The surface that this binder covered on its target, an archaeal DUF4258 domain-containing protein, centred on strands bearing hydrophobic side chains. Beside them lay a helix rich in polar and charged residues, along with loops that offered a mix of charges, a proline and aromatic rings. The binder was a 65-residue minibinder with an N-terminal loop and two helices. Every structure and every verdict on binding here came from computation, not from experiment.

Target sequence: MDILNKIKSAIIKGNINITDHADTRIVEWDISDDELYDSVLNGQVIEEYTDDKPFPSCLIYGMSNNKYIHSVWAYSEEQDIAVVITVYIPDKNKWIDYKIRK

Starting binder sequence: QRRDRRYPNGATLEDVENDAFDRISEIAYELEEEYGQDNYYEILPELRIRGFEAWDELEAEYAAR

The predicted pose of the binder on its target:
């Protein structure tokens, strides 16, 4: 299964649940919901966490409005819902091209 | 449906899943206090480990009711 395509489909349908932590960090990083969604719709999976609970998850990298955005998403096949676990701006000193752990 | 699966006290798998995301949010705040808000390179691996632990604990709690 292509988890990214499932997450993109859920975003288009509006089947999104944002955790309290993620919602707080979006505001603190001055990232709009639209910027987050845009970064995913035009982004790429850089780490996949197939065995995560409650649902499989992944780390997505994308850009929106000159922001380099990392977001962690889980996806439920059974509910057809994408869950935003956290969002942050990656530290350029820790990531090669914002995508590969150093 | 798997969504109708019940634990002894009538709780469903969805209840456990919702509790798990609440615990993951709490853990993320705790790790940020420990590592610093900007340090997700360090936080994310630990968040995943503690998330597995929280899931196991929640499942056991629901099963024991």
């Amino acid at each position: 299964m292509d988890i990214l395509n499932k997450i993109k489909s859920a975003i288009i349908k509006g089947n999104i649940n944002i955790t309290d932590h993620a919602d707080t960090r979006i505001v603190e990083w001055d990232i709009s919901d639209d910027e987050l969604y845009d970064s995913v719709l035009n982004g790429q999976v850089i780490e996949e966490y197939t065995d995560d609970k409650p649902f499989p998850s992944c780390l997505i990298y994308g850009m929106s409005n000159n922001k380099y955005i990392h977001s962690v998403w889980a996806y439920s096949e059974e509910q057809d819902i994408a869950v935003v676990i956290t969002v942050y701006i990656p530290d350029k000193n820790k990531w090669i091209d914002y995508k590969i752990r150093k | 449906q798997r969504r109708d699966r019940r634990y002894p006290n009538g709780a469903t798998l969805e209840d456990v899943e919702n509790d798990a995301f609440d615990r993951i949010s709490e853990i993320a705040y705790e790790l940020e206090e420990e590592y610093g808000q900007d340090n997700y390179y360090e936080i994310l691996p630990e968040l995943r480990i503690r998330g597995f632990e929280a899931w196991d604990e929640l499942e056991a709690e629901y099963a024991a009711r």

In the starting model, the binder's first helix ran from the target's Pro54 and Phe55 to its His21 and Arg25. The second helix returned past the target's Tyr88, Val72 and Tyr49 to the loop around Lys53. Each design below made one or more replacements in the baseline, meaning the best binder up to that point, and was compared with it. The starting sequence was the first baseline.

## Design 1: Glu14His + Ala20Leu

With Glu14His + Ala20Leu, predicted affinity fell. In the binder's N-terminal loop, His14 rested against target Gln79, which the glutamate had only grazed. On the first helix, Leu20 met target Pro54 as the alanine had, but the neighbouring binder Phe21 lost its contacts with target Pro54 and Ala74. The larger leucine may have displaced that ring, although the two replacements were not tested apart. Neither was kept.

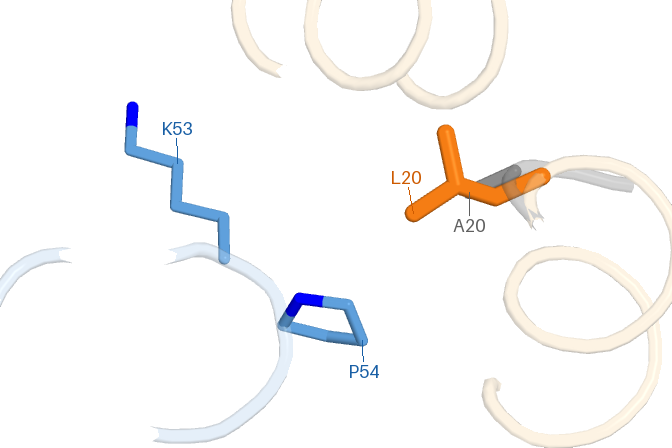
Ala20Leu beside target Lys53 and Pro54, with the old side chain in gray, the new one in orange and target residues in blue. These views use one predicted model apiece and draw its polar contacts as dashes; the text follows the consensus of the predictions, so the two can differ.

## Design 2: Gln37Ile

Gln37Ile left predicted affinity about where it was. In the loop between the binder's helices, the glutamine had leaned on target Arg25 and hydrogen-bonded to Glu28. Isoleucine touched both but had no polar group for that bond, which suggested that the bond was dispensable or that packing made up for it. The baseline retained glutamine.

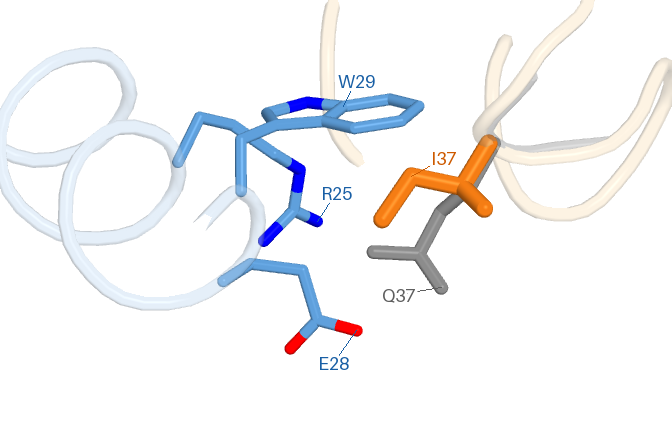
Gln37Ile with target Arg25, Glu28 and Trp29.

## Design 3: Glu32Tyr + Arg48Tyr

Glu32Tyr + Arg48Tyr made the binder far less likely to bind, by the model. Glu32, on the first helix, had formed a hydrogen bond with target His21 and a salt bridge with Arg25, while Arg48, on the second, had paired with target Asp52. The variant could not be placed reliably on the target. Neutral tyrosines cannot make salt bridges, so lost charge pairing was a plausible cause, though each replacement's share was unknown. The pair was discarded.

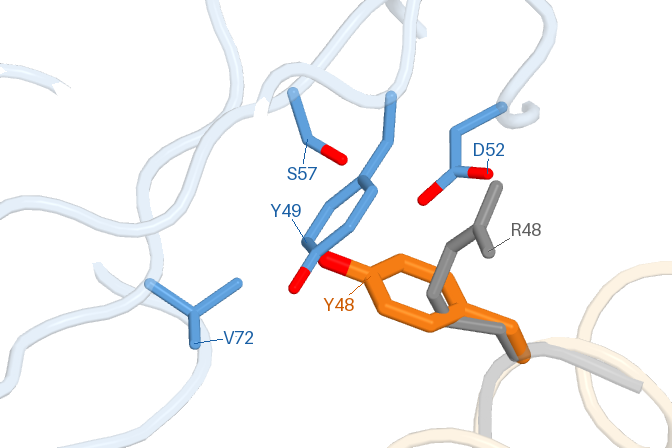
Arg48Tyr, with the variant laid onto the baseline's pose, among target Tyr49, Asp52, Ser57 and Val72.

## Design 4: Arg3Asn + Ser25Asp

After Arg3Asn + Ser25Asp, predicted affinity was essentially unchanged. Near the binder's N-terminus, Asn3 gave up the arginine's contact with target Glu78. On the first helix, where the serine had barely reached the target, Asp25 lay against His21 and hydrogen-bonded to its backbone, but also brought a negative charge near target Asp20. Gains and costs may have cancelled, and the baseline stood.

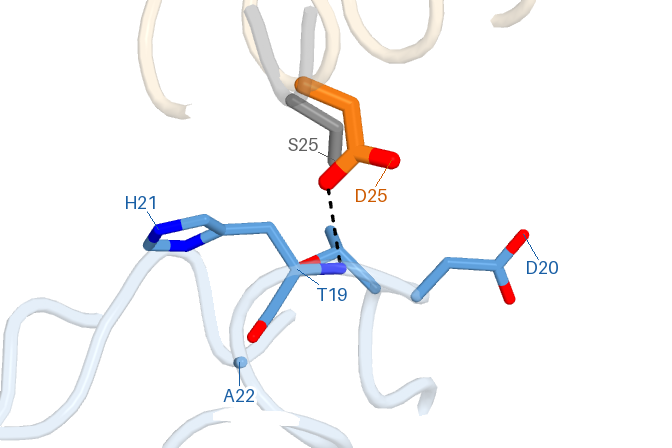
Ser25Asp next to target Thr19, Asp20, His21 and Ala22.

## Design 5: Glu42Gln + Pro45Gly

The replacements Glu42Gln + Pro45Gly sent predicted affinity sharply down. Both sat early in the binder's second helix, where Glu42 had only brushed target Lys94 and Pro45 target Arg101. Such faint contacts did not explain the result, and the variant had no dependable bound arrangement to inspect. One possibility was that exchanging rigid proline for flexible glycine loosened the helix. Both original residues stayed.

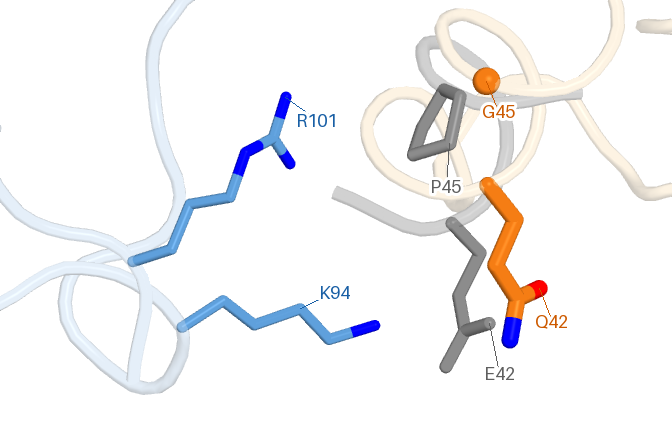
Pro45Gly and Glu42Gln with target Lys94 and Arg101.

## Design 6: Pro8Ala

With Pro8Ala, the binder was about as likely to bind as the baseline, by the model. Neither residue made a lasting contact with the target from this point in the N-terminal loop, and the proline's constraint on the backbone appeared to matter little. The replacement was not carried forward.

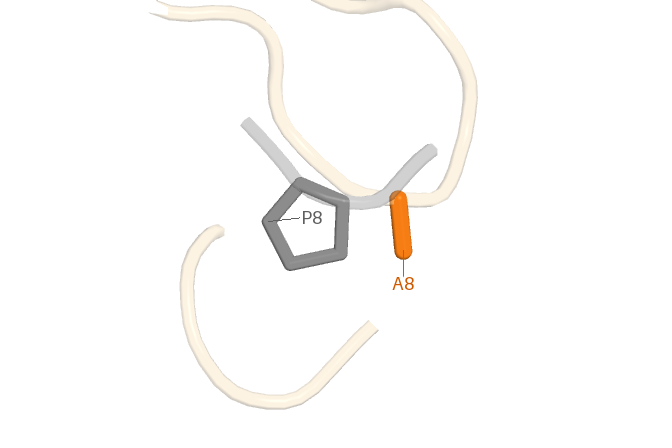
Pro8Ala, with no target residue near enough to draw.

## Design 7: Ala11Val

Ala11Val lowered predicted affinity. Neither alanine nor valine held a steady contact from this position in the binder's N-terminal loop, so there was no direct explanation. Elsewhere, binder Leu13 and Glu14 settled against target Glu78 and Gln79, while binder Glu17 left target Pro54 and binder Phe52 left target Asp51 and Asp52. The cost may have come through this rearrangement. Alanine was retained.

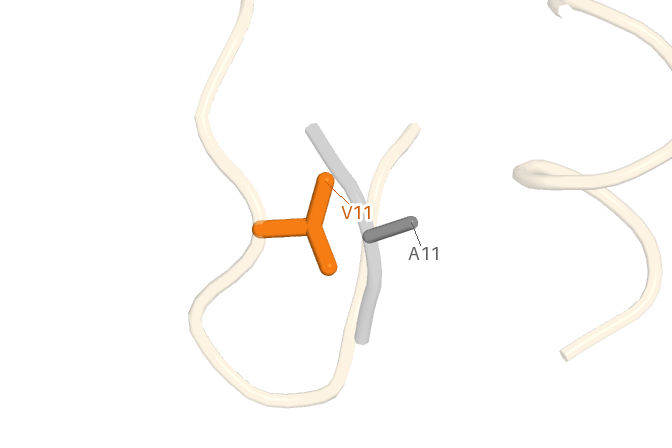
Ala11Val, with no target residue within drawing range.

## Design 8: Arg3Gln + Leu44Trp

Carrying Arg3Gln + Leu44Trp, the binder was much less likely to bind, by the model. Gln3 in the loop kept contact with target Glu78 and added a backbone hydrogen bond to it. On the second helix, Leu44 had nestled among target Tyr49, Leu59 and Val72; tryptophan lost Leu59 and reached Ser57 and Ile85. Meanwhile binder Glu17, Ala20 and Phe21 all came away from target Pro54. The bulky indole may have levered the first helix out of place, though it was not tested alone. The baseline was unchanged.

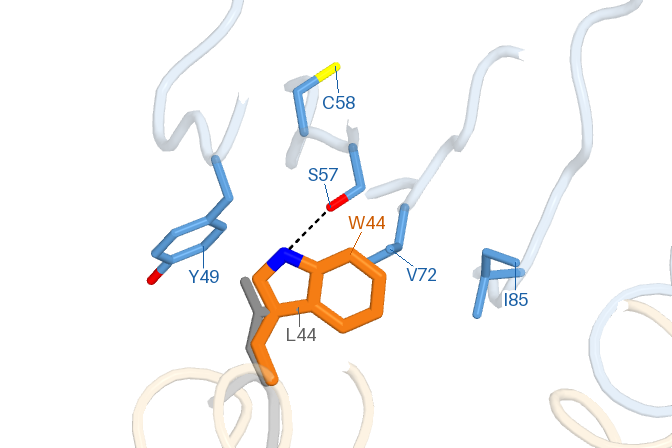
Leu44Trp, with the old binder laid onto the new pose, among target Tyr49, Ser57, Cys58, Val72 and Ile85.

## Design 9: Ala28Leu + Tyr41Gly

With Ala28Leu + Tyr41Gly, predicted affinity rose. On the binder's first helix, Ala28 had touched only target His21, whereas leucine also extended to Ile85 and Thr86 on a strand. On the second helix, Gly41 surrendered the tyrosine's packing against target Lys94, Trp95 and Arg101 and its hydrogen bond to the Lys102 backbone, but preserved its own backbone bond to Arg101. Binder Asn39 gained a hydrogen bond to target Lys94.

Leucine may have filled a partly hydrophobic gap, and removing the tyrosine may have let the nearby binder loop settle differently. The credit could not be divided between them, and both entered the new baseline.

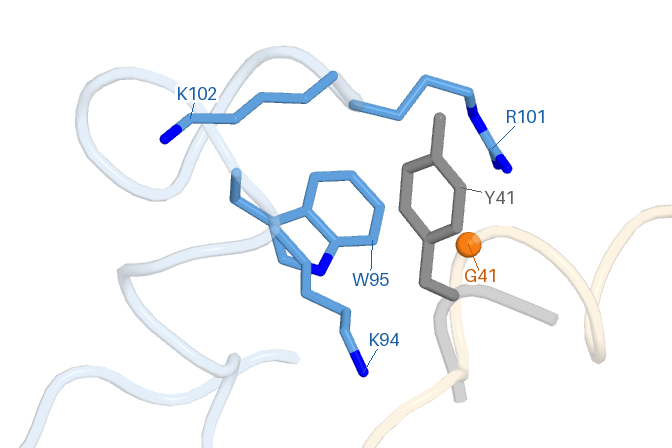
Tyr41Gly with target Lys94, Trp95, Arg101 and Lys102.

## Design 10: Gln37Lys

Gln37Lys produced no appreciable change in predicted affinity. From the binder's connecting loop, lysine turned the hydrogen bond with target Glu28 into a salt bridge, but also placed its positive charge near target Arg25. Attraction and repulsion plausibly offset each other, as can happen where opposite charges sit side by side on a surface. Glutamine remained.

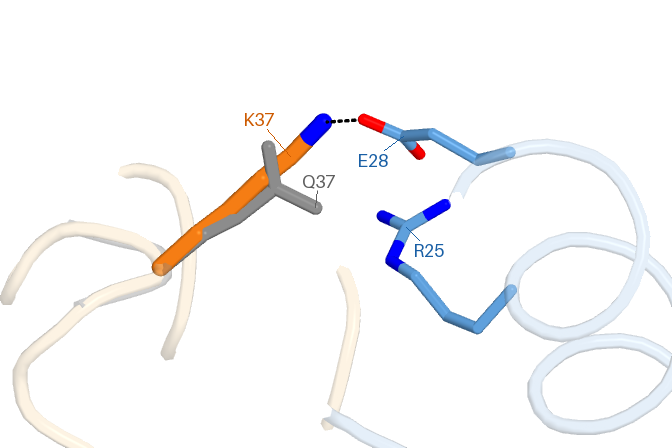
Gln37Lys beside target Arg25 and Glu28.

## Design 11: Pro8Ala

Pro8Ala was tried again on the updated baseline, and predicted affinity held level. As before, this binder loop position had no persistent contact with the target as either proline or alanine. The replacements in the helices had apparently not made it more important, and proline stayed.

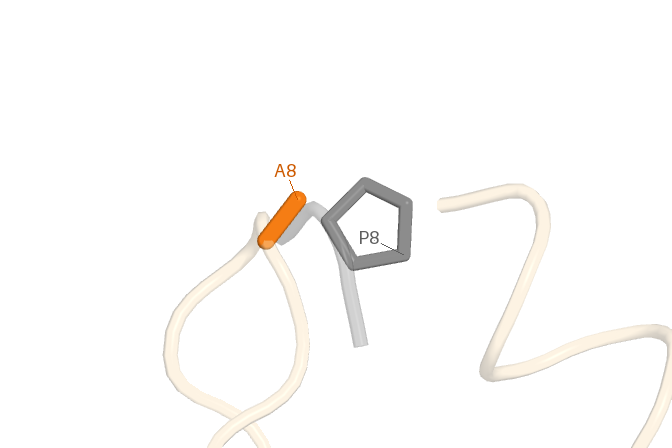
Pro8Ala, with no target residue close enough to appear.

## Design 12: Thr12Pro

Thr12Pro made the binder more likely to bind, by the model. The threonine had made no stable contact, and proline only skimmed target Gln79, but other parts of the N-terminal loop engaged. Binder Arg2 formed a salt bridge with target Asp23, Asn9 hydrogen-bonded to the backbone of target Lys13, and the Gly10 backbone bonded to target Asn15. Because proline restricts backbone rotation, it may have favored a loop shape that lay along the target. Pro12 joined Leu28 and Gly41 in the baseline.

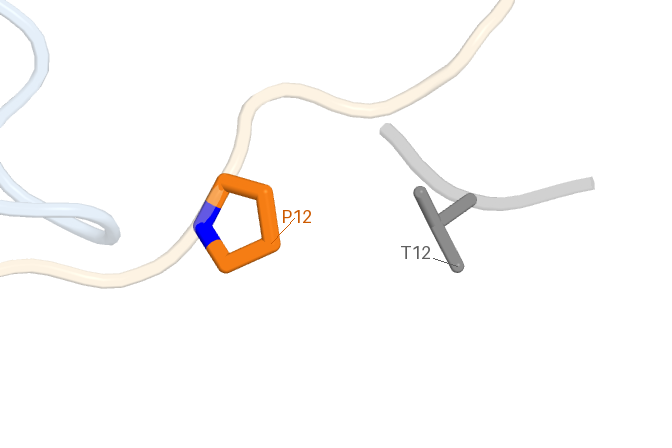
Thr12Pro, with the old binder laid onto the new pose and no target residue near enough to draw.

## Design 13: Arg6Thr + Gly41Arg

Under Arg6Thr + Gly41Arg, predicted affinity fell steeply. Binder Arg6 had sat in the loop without a regular partner, while Gly41 had used its backbone to bond to target Arg101. No trustworthy complex emerged for the variant. An arginine at position 41 would bring bulk and positive charge toward Arg101, and since tyrosine had been accommodated there earlier, charge was perhaps the likelier problem. An effect of Thr6 could not be excluded, and both were dropped.

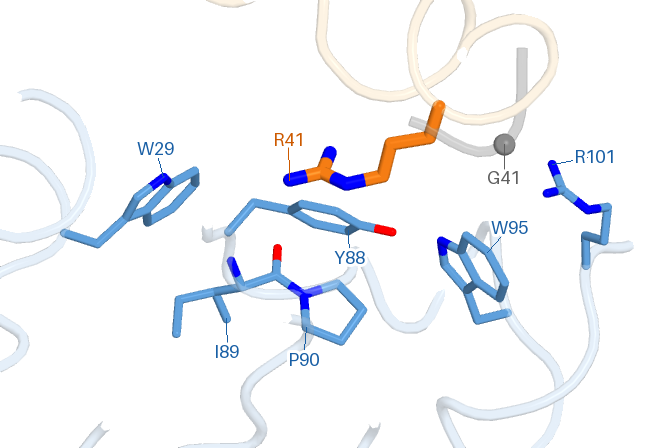
Gly41Arg, with the variant laid onto the baseline's pose, near target residues including Trp29, Tyr88, Trp95 and Arg101.

## Design 14: Leu28Tyr + Arg48Phe

The binder with Leu28Tyr + Arg48Phe was far less likely to bind, by the model. Tyr28 on the first helix still met target His21 and Thr86 but lost Ile85. Phe48 on the second forfeited the salt bridge to target Asp52 and lay against Tyr49, Thr50, Ser57, Val72 and Ile85. The binder shifted, and its loop lost the bonds to target Lys13 and Asn15. As in design 3, the result was consistent with a need for arginine at position 48, though neither design isolated it. The baseline stood.

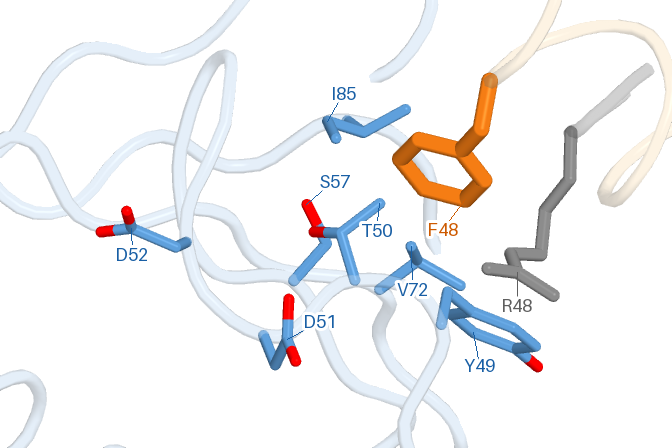
Arg48Phe among target Tyr49, Thr50, Asp51, Asp52, Ser57, Val72 and Ile85.

## Design 15: Arg3Tyr + Ala11Ile

Arg3Tyr + Ala11Ile left predicted affinity much the same. Binder position 3 had no firm contact before or after, and Ile11 lost the alanine's contact with target Gln79. The loop released target Lys13 and Asn15, and binder Arg2 switched its salt bridge from target Asp23 to Glu78. This cautioned against crediting those particular bonds for the gain in design 12. It also showed that a branched residue at position 11 was not always costly, despite design 7. Neither replacement was adopted.

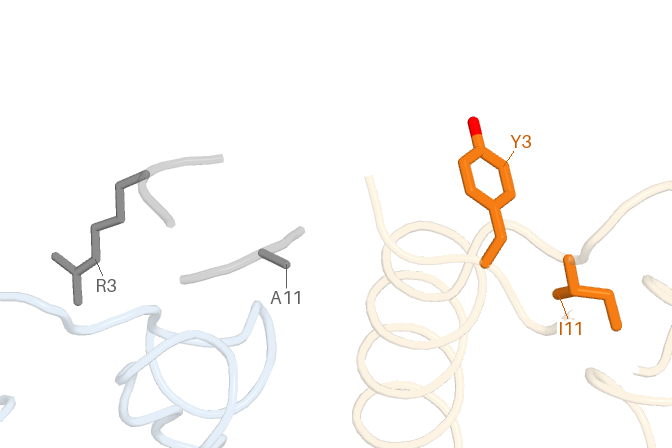
Arg3Tyr and Ala11Ile, with the old binder laid onto the new pose and no target residue in drawing range.

## Design 16: Leu44Glu

With Leu44Glu, predicted affinity fell. The leucine on the binder's second helix had rested on target Leu59 and Val72. Glutamate left both, touched Tyr49 and brought its negative charge close to target Asp52. Lost hydrophobic packing and charge repulsion probably both contributed, and as a lone replacement this gave the clearest evidence for leucine, which was kept.

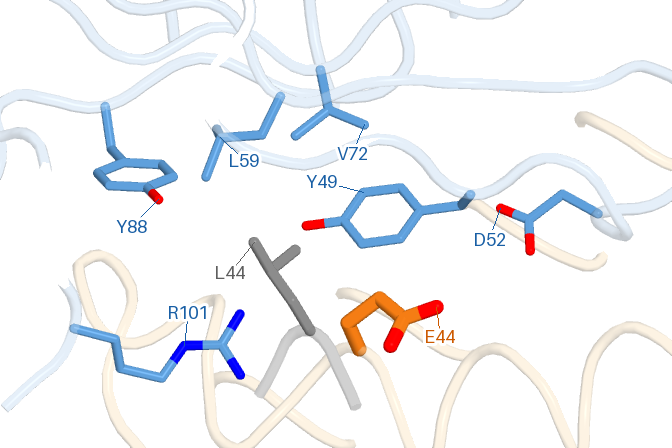
Leu44Glu with target Tyr49, Asp52, Leu59, Val72, Tyr88 and Arg101.

## Design 17: Phe52Leu + Trp55Lys

Phe52Leu + Trp55Lys brought a large fall in predicted affinity. Late in the binder's second helix, Phe52 had covered target Asp51, Asp52 and Lys53, and Trp55 had covered Lys53 and Pro54. Their successors touched only Lys53. Broad aromatic faces probably suited this loop better than a smaller leucine and a lysine facing another lysine, although the individual effects were unresolved. The pair was set aside.

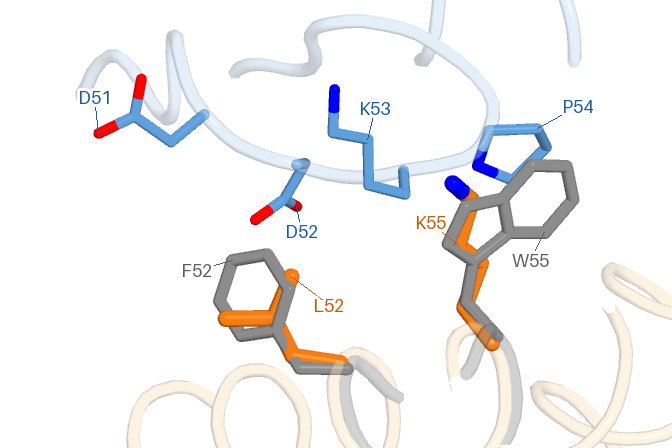
Phe52Leu and Trp55Lys against target Asp51, Asp52, Lys53 and Pro54.

## The final binder and what the predictions favored

The best binder overall was design 12, which carried Thr12Pro + Ala28Leu + Tyr41Gly. By the model, it was far more likely to bind than the starting sequence, and its interface was predicted with confidence.

Final binder sequence: QRRDRRYPNGAPLEDVENDAFDRISEILYELEEEYGQDNYGEILPELRIRGFEAWDELEAEYAAR

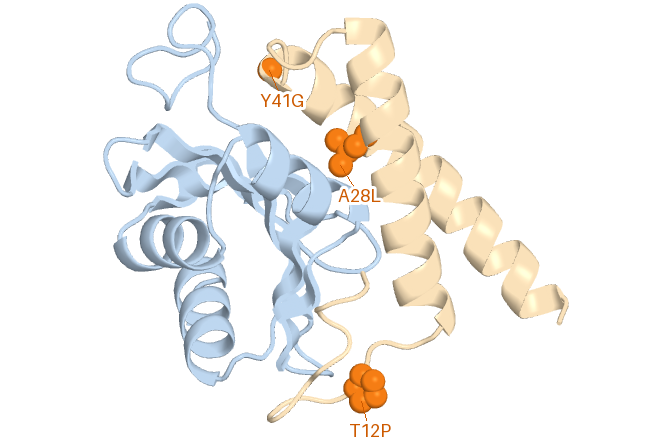
The whole final complex, with the target in pale blue, the binder in pale orange and side chains that differ from the start as orange spheres.

The predictions favored a hydrophobic centre of well-fitted side chains: binder Phe21 against target Phe55, Ala74, Val83 and Ile85, Leu28 reaching target Ile85 and Thr86, and Leu44 on target Leu59 and Val72. Around it, they favored aromatic residues at binder positions 52 and 55 over the target's Asp51 to Pro54 loop, with glutamate at 32 facing target Arg25 and arginine at 48 facing target Asp52. Backbone character also seemed to count, with proline at binder positions 12 and 45 and glycine at 41. Of these preferences, only Pro12 and Leu44 were supported by single replacements; Phe21 was never varied, and the rest were inferred from pairs.

Binder positions 8 and 37 tolerated the replacements tried but offered no predicted gain. The predictions argued against negative charge at 44 and, in the starting loop, valine at 11. More tentatively, they disfavored a larger residue at 20, aromatic rings at 28, 32, 44 or 48, arginine at 41, glycine at 45, and removal of the rings at 52 and 55.